# Nanobody mutations against a FeoA-like protein

The target is a ferrous iron transporter FeoA-like domain-containing protein from candidate division Zixibacteria.

Target sequence: MEASSIRTVTELKPGSKGEILFILPNQNGRLERLSGLGVVAGNTITLLQKQPSLVVRVDHTEIALDKDIAGGIFVRKTGP

Starting nanobody, numbered sequentially along the chain: EVQLLESGGGLVQPGGSLRLSCAASGRTSSIKSMGWFRQAPGKGREFVATIVIEYGVTYYGDSVKGRFTISRDNSKNTAYLQMNSLRAEDTAVYYCAAGLDGQYVGYGPQYYDYWGQGTQVTVSS

The predicted pose of the binder on its target:
């Protein structure tokens, strides 16, 4: 990875948030569900927990994500 | 319209190196990602590497990780694939691809809008 300021959701600490920059989806194409829940470039995503499952908040929705999917969501960290 | 022209293919011995080039022309400012795919005879098209132009983020297929490097020269609208430690199983036609979608950059061919004609790489003693 060549841009040192960019992180994936899995690289955040619980409680931290970032602005979504772009998404590198897995081969299975679960992307359409994520965009319908607001997981799109420009929106803020907050990591709530990593265990027992990875949970994020986007807008007013809490979403459990597979780690592989979360590891493809690239953000610029914006808070704590 | 975007046009992509690959070059740099050829015959090389196992363990050797090649550098592929993909020159983009036309509406190049609309390109958000550039990548490489390959296709061996009788097989499907396999993802090799991609670069997200705005952020410089690179991603590689598992079979080439650690051996191949994708890079880009913004001033020439040209992407490169440096292929090291080549093996017989790397023999394929290599295709350059360009995607216009800045939100989704994938390793499936559906994420790319333009394709080159391909350049042959043959790894043989």
């Amino acid at each position: 990875m060549e841009a040192s300021s960019i992180r994936t959701v899995t690289e955040l600490k619980p409680g931290s948030k970032g602005e979504i920059l772009f998404i590198l989806p897995n081969q299975n194409g679960r992307l359409e569900r994520l965009s319908g829940l607001g997981v799109v470039a420009g929106n803020t995503i907050t990591l709530l927990q990593k265990q027992p499952s990875l949970v994020v908040r986007v807008d007013h929705t809490e979403i459990a994500l597979d780690k592989d999917i979360a590891g493809g969501i690239f953000v610029r960290k914006t808070g704590p | 319209e975007v046009q992509l022209l690959e070059s740099g293919g050829g015959l090389v011995q196992p363990g050797g190196s090649l550098r592929l080039s993909c020159a983009a022309s036309g509406r190049t400012s609309s390109i958000k990602s550039m990548g490489w795919f390959r296709q061996a005879p009788g097989k499907g098209r396999e993802f090799v590497a991609t670069i997200v132009i705005e952020y410089g983020v690179t991603y590689y297929g598992d079979s080439v990780k650690g051996r191949f490097t994708i890079s880009r020269d913004n001033s020439k609208n040209t992407a490169y694939l440096q292929m090291n430690s080549l093996r017989a199983e790397d023999t394929a036609v290599y295709y350059c691809a360009a995607g216009l979608d800045g939100q989704y950059v994938g390793y499936g061919p559906q994420y790319y809008d333009y394709w080159g004609q391909g350049t042959q790489v043959t790894v043989s003693s």

All structures and binding outcomes here are computed predictions, not measurements.

## Step 1: V105F

Q: Does V105F favour binding or disfavour it?

A: The prediction favours it. In the binder's CDR3, Val105 forms a backbone hydrogen bond with target Ile23. Phenylalanine keeps that bond and also rests against target Phe22, so added aromatic packing may explain the gain. V105F joins the parent sequence, the best design so far.

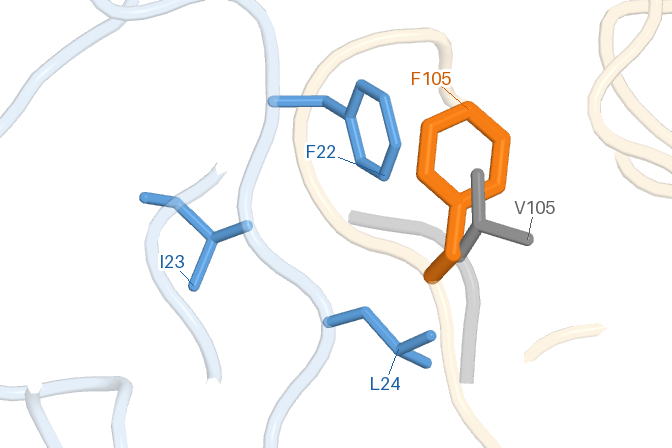
V105F beside target Phe22, Ile23 and Leu24, with the old side chain gray, the new one orange and target residues blue. Throughout, dashed lines are the polar contacts of just the one model drawn; a bond that most other predictions lack is treated as absent in the text.

## Step 2: Y55F

Q: What happens to binding when the binder carries Y55F?

A: Predicted binding deteriorates. Tyr55, in CDR2, lies against the target's strand residues Ile6, Leu21 and Phe22. Phenylalanine lacks the hydroxyl but touches the same residues, so these contacts do not explain the decline. Tyr55 stays.

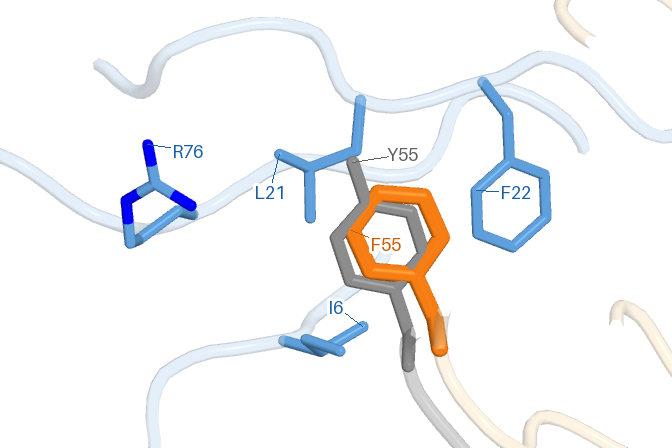
Y55F with target Ile6, Leu21, Phe22 and Arg76.

## Step 3: Y55H

Q: Does the Y55H variant bind more tightly than the parent sequence?

A: No; predicted binding is far weaker. With histidine, the binder has no reliable placement on the target. A smaller, more polar ring may cover tyrosine's hydrophobic patch poorly.

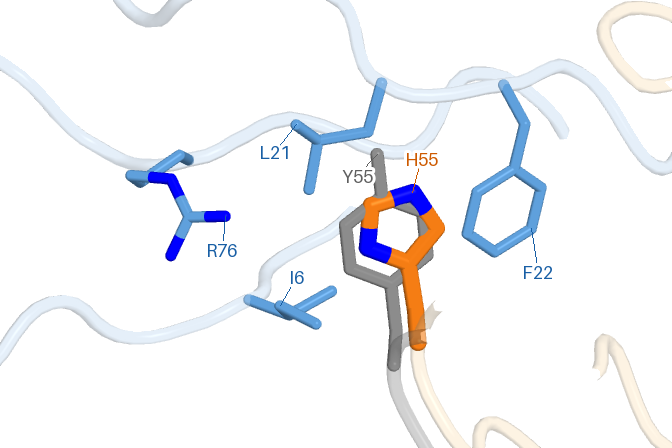
Y55H with target Ile6, Leu21, Phe22 and Arg76.

## Step 4: Y55L

Q: What's the effect of Y55L on binding?

A: Negative, and strongly so in the prediction. Again no dependable complex emerges. Leucine is hydrophobic, which suggests that binder position 55 also needs the breadth of a large, flat ring.

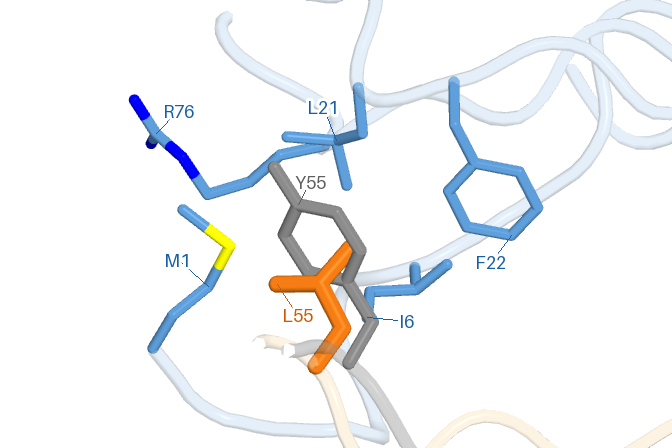
Y55L with target Met1, Ile6, Leu21, Phe22 and Arg76.

## Step 5: Y107F

Q: Would swapping the parent sequence for the Y107F variant improve our hit?

A: No, a predicted setback. Tyr107, in CDR3, touches target Leu24, Asn26 and Gln27, whereas phenylalanine keeps only Leu24. Without its hydroxyl, the ring may be less suited to these partly polar surroundings.

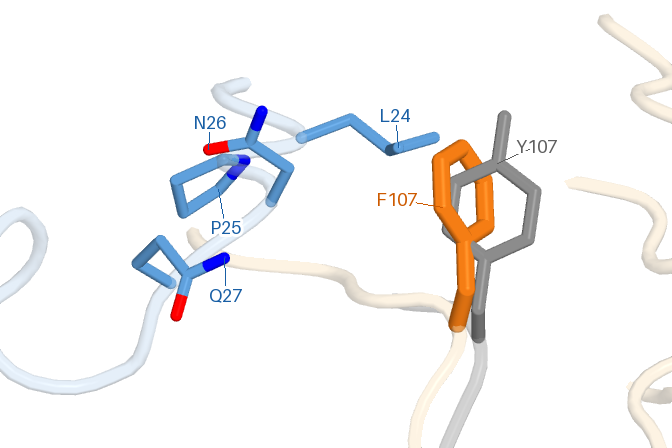
Y107F with target Leu24, Pro25, Asn26 and Gln27.

## Step 6: Y59I

Q: Does Y59I favour binding or disfavour it?

A: Neither, the prediction suggests. At this CDR2 position, isoleucine meets the target's loop residue Leu24 just as tyrosine does, so a ring seems unnecessary. With no clear gain, the parent sequence keeps Tyr59.

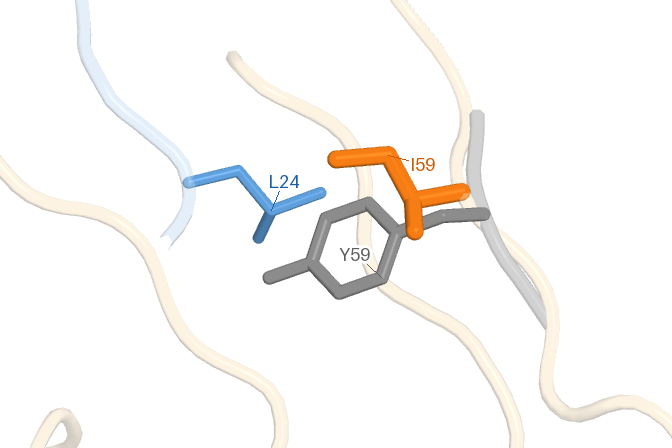
Y59I with target Leu24.

## Step 7: T58V

Q: What happens to binding when the binder carries T58V?

A: Binding is expected to deteriorate. Thr58, in CDR2, only grazes target Met1, and valine, with a methyl in place of the hydroxyl, has no lasting target contact. So small a change at the interface leaves the loss unexplained.

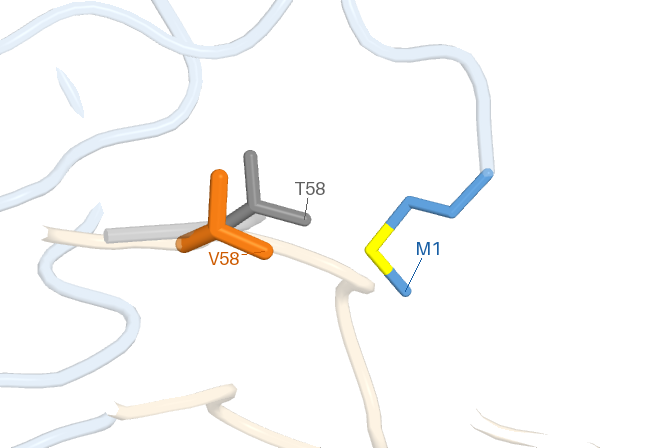
T58V with target Met1.

## Step 8: Y104R

Q: Does the Y104R variant bind more tightly than the parent sequence?

A: No; modelled binding is much weaker. Tyr104, in CDR3, leans on target Ile23, but with arginine the binder's position becomes uncertain. A flexible, charged side chain is probably a poor substitute for a ring against this hydrophobic residue.

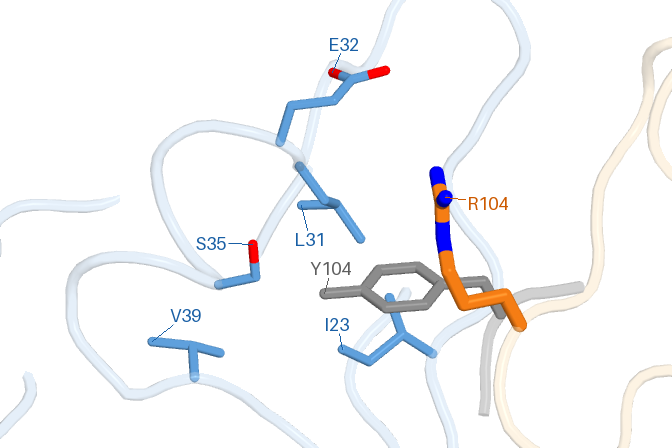
Y104R with target Ile23, Leu31, Glu32, Ser35 and Val39.

## Step 9: Y111V

Q: What's the effect of Y111V on binding?

A: Negative, by a wide predicted margin. Tyr111, in CDR3, merely brushes target Pro25, yet valine leaves no convincing bound arrangement. That faint contact cannot account for the loss; perhaps the ring supports the shape of CDR3.

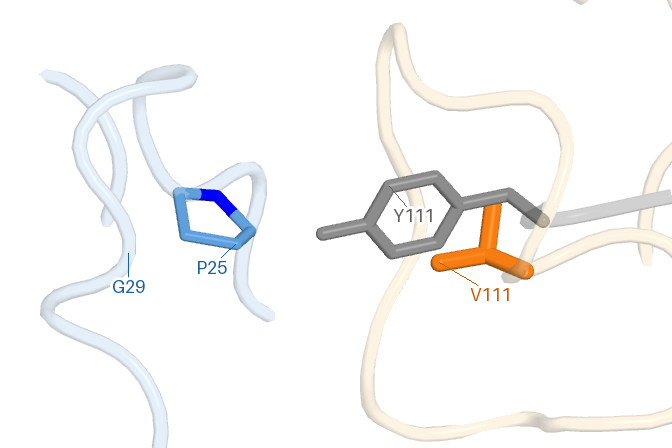
Y111V with target Pro25 and Gly29.

## Step 10: Y59M

Q: Would swapping the parent sequence for the Y59M variant improve our hit?

A: No, a computed setback. Methionine reaches target Leu24, as tyrosine and isoleucine do, so that contact does not separate them. Its greater flexibility may make it costlier to hold in place.

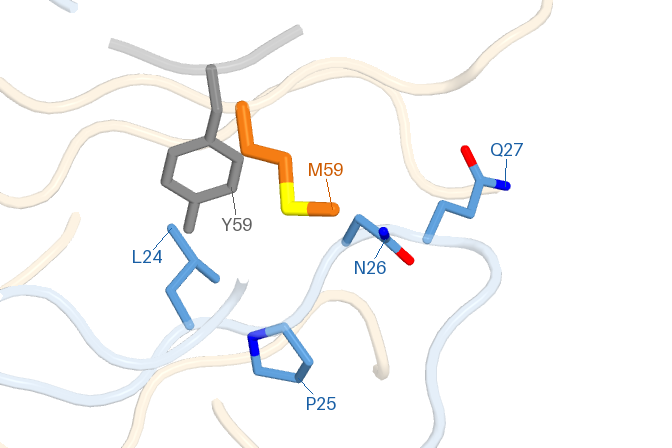
Y59M with target Leu24, Pro25, Asn26 and Gln27.

## Step 11: Y107L

Q: Does Y107L favour binding or disfavour it?

A: The prediction disfavours it. Leucine retains tyrosine's contact with target Asn26 but loses Leu24 and Gln27. Like phenylalanine, it has no polar group, which may be a drawback here.

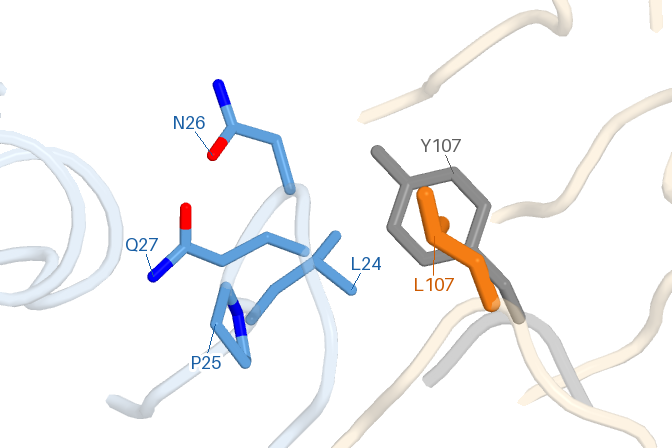
Y107L with target Leu24, Pro25, Asn26 and Gln27.

## Step 12: Y107I

Q: What happens to binding when the binder carries Y107I?

A: Modelled binding deteriorates. Isoleucine gives up target Leu24 and Asn26, keeps Gln27 and adds Asn28. The nonpolar replacements touch different residues yet all fare worse, hinting that their shared chemistry matters more than any particular contact.

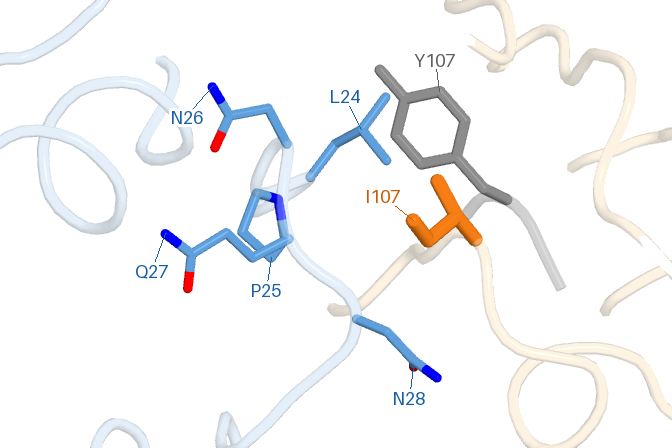
Y107I with target Leu24, Pro25, Asn26, Gln27 and Asn28.

## Step 13: Q103F

Q: Does the Q103F variant bind more tightly than the parent sequence?

A: Yes, it is predicted to bind more tightly. Gln103, in CDR3, touches target Ala41 and hydrogen-bonds to its backbone. Phenylalanine gives up that bond but settles among target Ile20, Leu21, Phe22, Ile23, Val40 and Ala41, preserving the backbone hydrogen bond to Ile23. Burying this hydrophobic surface between strand and loop probably outweighs the lost bond. Q103F joins V105F in the parent sequence.

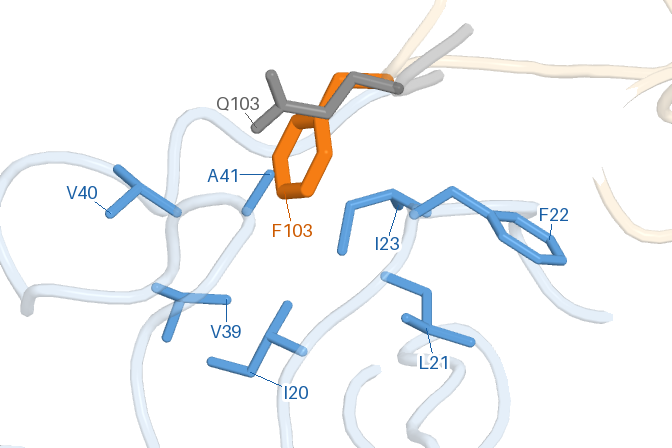
Q103F with target Ile20 to Ile23 and Val39 to Ala41.

## Step 14: F103D

Q: What's the effect of F103D on binding?

A: Negative, with a large predicted loss. Aspartate keeps the backbone bond to target Ile23 but none of the ring's packing. A short, charged side chain likely leaves this hydrophobic site unfilled and is costly to remove from water.

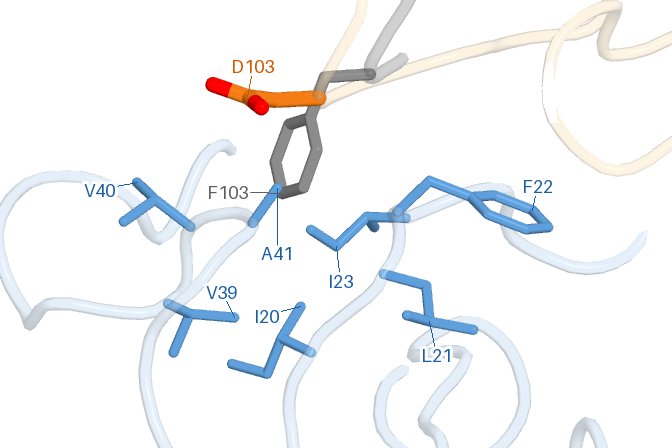
F103D with target Ile20 to Ile23 and Val39 to Ala41.

## Step 15: Y55F

Q: With Phe103 now present, would swapping the parent sequence for the Y55F variant improve our hit?

A: No, it's a lateral change in the prediction. Both rings contact target Ile6, Leu21 and Phe22. The same mutation is a setback in step 2, so the hydroxyl's value may depend on the rest of the binder. Tyr55 stays.

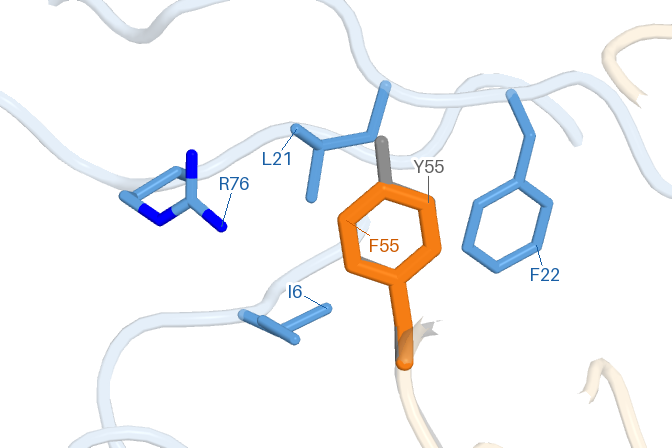
Y55F with target Ile6, Leu21, Phe22 and Arg76.

## Step 16: V57I

Q: Does V57I favour binding or disfavour it?

A: Neither, as modelled. Val57, in CDR2, touches target Ile6 and Phe22, while the longer isoleucine touches Phe22 and Phe74. Trading one hydrophobic neighbour for another apparently gains nothing, and Val57 stays.

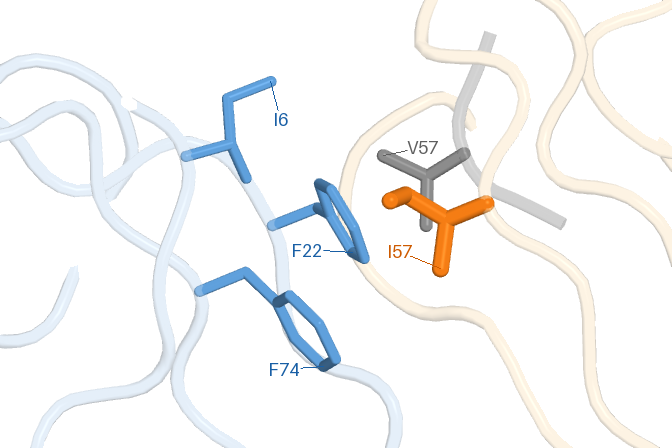
V57I with target Ile6, Phe22 and Phe74.

## Step 17: F103V

Q: What happens to binding when the binder carries F103V?

A: Predicted binding deteriorates sharply. Valine holds the backbone bond to target Ile23, but its packing shrinks to Ala41 alone. Hydrophobicity seems insufficient without the size to span the site.

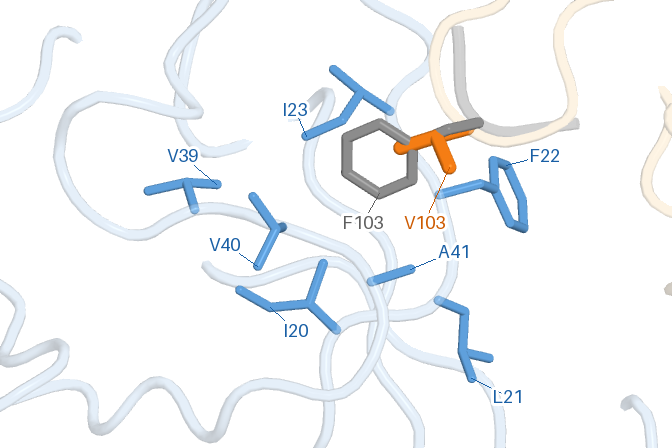
F103V with target Ile20 to Ile23 and Val39 to Ala41.

## Step 18: Y107E

Q: Does the Y107E variant bind more tightly than the parent sequence?

A: Yes, tighter binding is predicted. Glutamate drops tyrosine's contacts with target Leu24, Asn26 and Gln27 and forms no persistent ones itself. Elsewhere, binder Tyr59 gains target Pro25, and binder Tyr104 exchanges target Leu31 for Asn26 and Glu32. A charged side chain content to face water may let its neighbours settle better, which would fit the poor showing of nonpolar replacements. Y107E is kept.

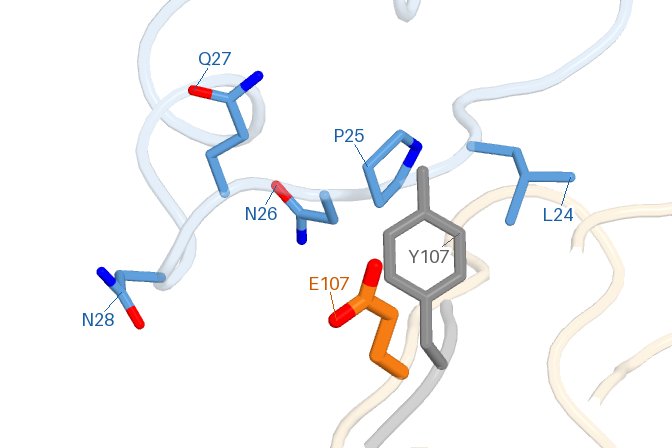
Y107E with target Leu24, Pro25, Asn26, Gln27 and Asn28.

## The final design

The best design combines Q103F, V105F and Y107E. It has a confidently modelled interface and is predicted to bind far better than the starting nanobody.

Final sequence: EVQLLESGGGLVQPGGSLRLSCAASGRTSSIKSMGWFRQAPGKGREFVATIVIEYGVTYYGDSVKGRFTISRDNSKNTAYLQMNSLRAEDTAVYYCAAGLDGFYFGEGPQYYDYWGQGTQVTVSS

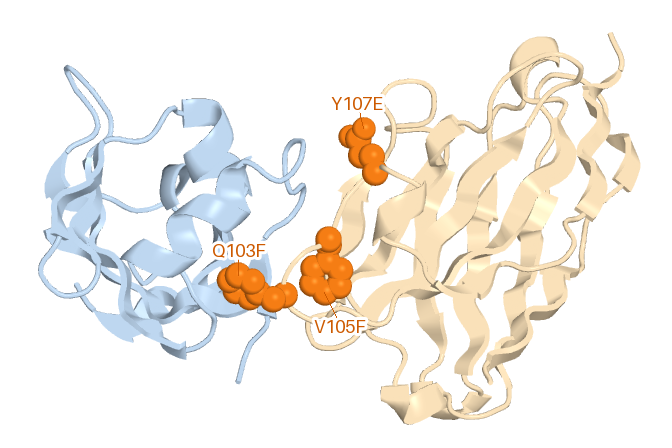
The whole final complex, with the target pale blue, the binder pale orange and side chains that differ from the start as orange spheres.

## What this target wants from a binder

The predictions favour hydrophobic cover of the target strand from Ile20 to Ile23, anchored by backbone hydrogen bonds from binder positions 103 and 105 to Ile23. Phenylalanine suits both positions, reaching across to target Val40 and Ala41 from 103 and onto Phe22 and Leu24 from 105.

In CDR2, they favour a large aromatic ring at 55, preferably tyrosine, with Val52 and Val57 also against target Phe22. Isoleucine is tolerated at 57 and 59.

Binder Tyr104 and Tyr111 are worth retaining, although each is tested against only one alternative. In the final model both meet target Asn26, and Tyr111 hydrogen-bonds to it. Position 107 does best with glutamate, despite having no stable target contact.

The predictions argue against small or charged side chains at binder position 103, histidine or leucine at 55, and purely nonpolar residues at 107. They also disfavour valine at 58 or 111, methionine at 59 and arginine at 104.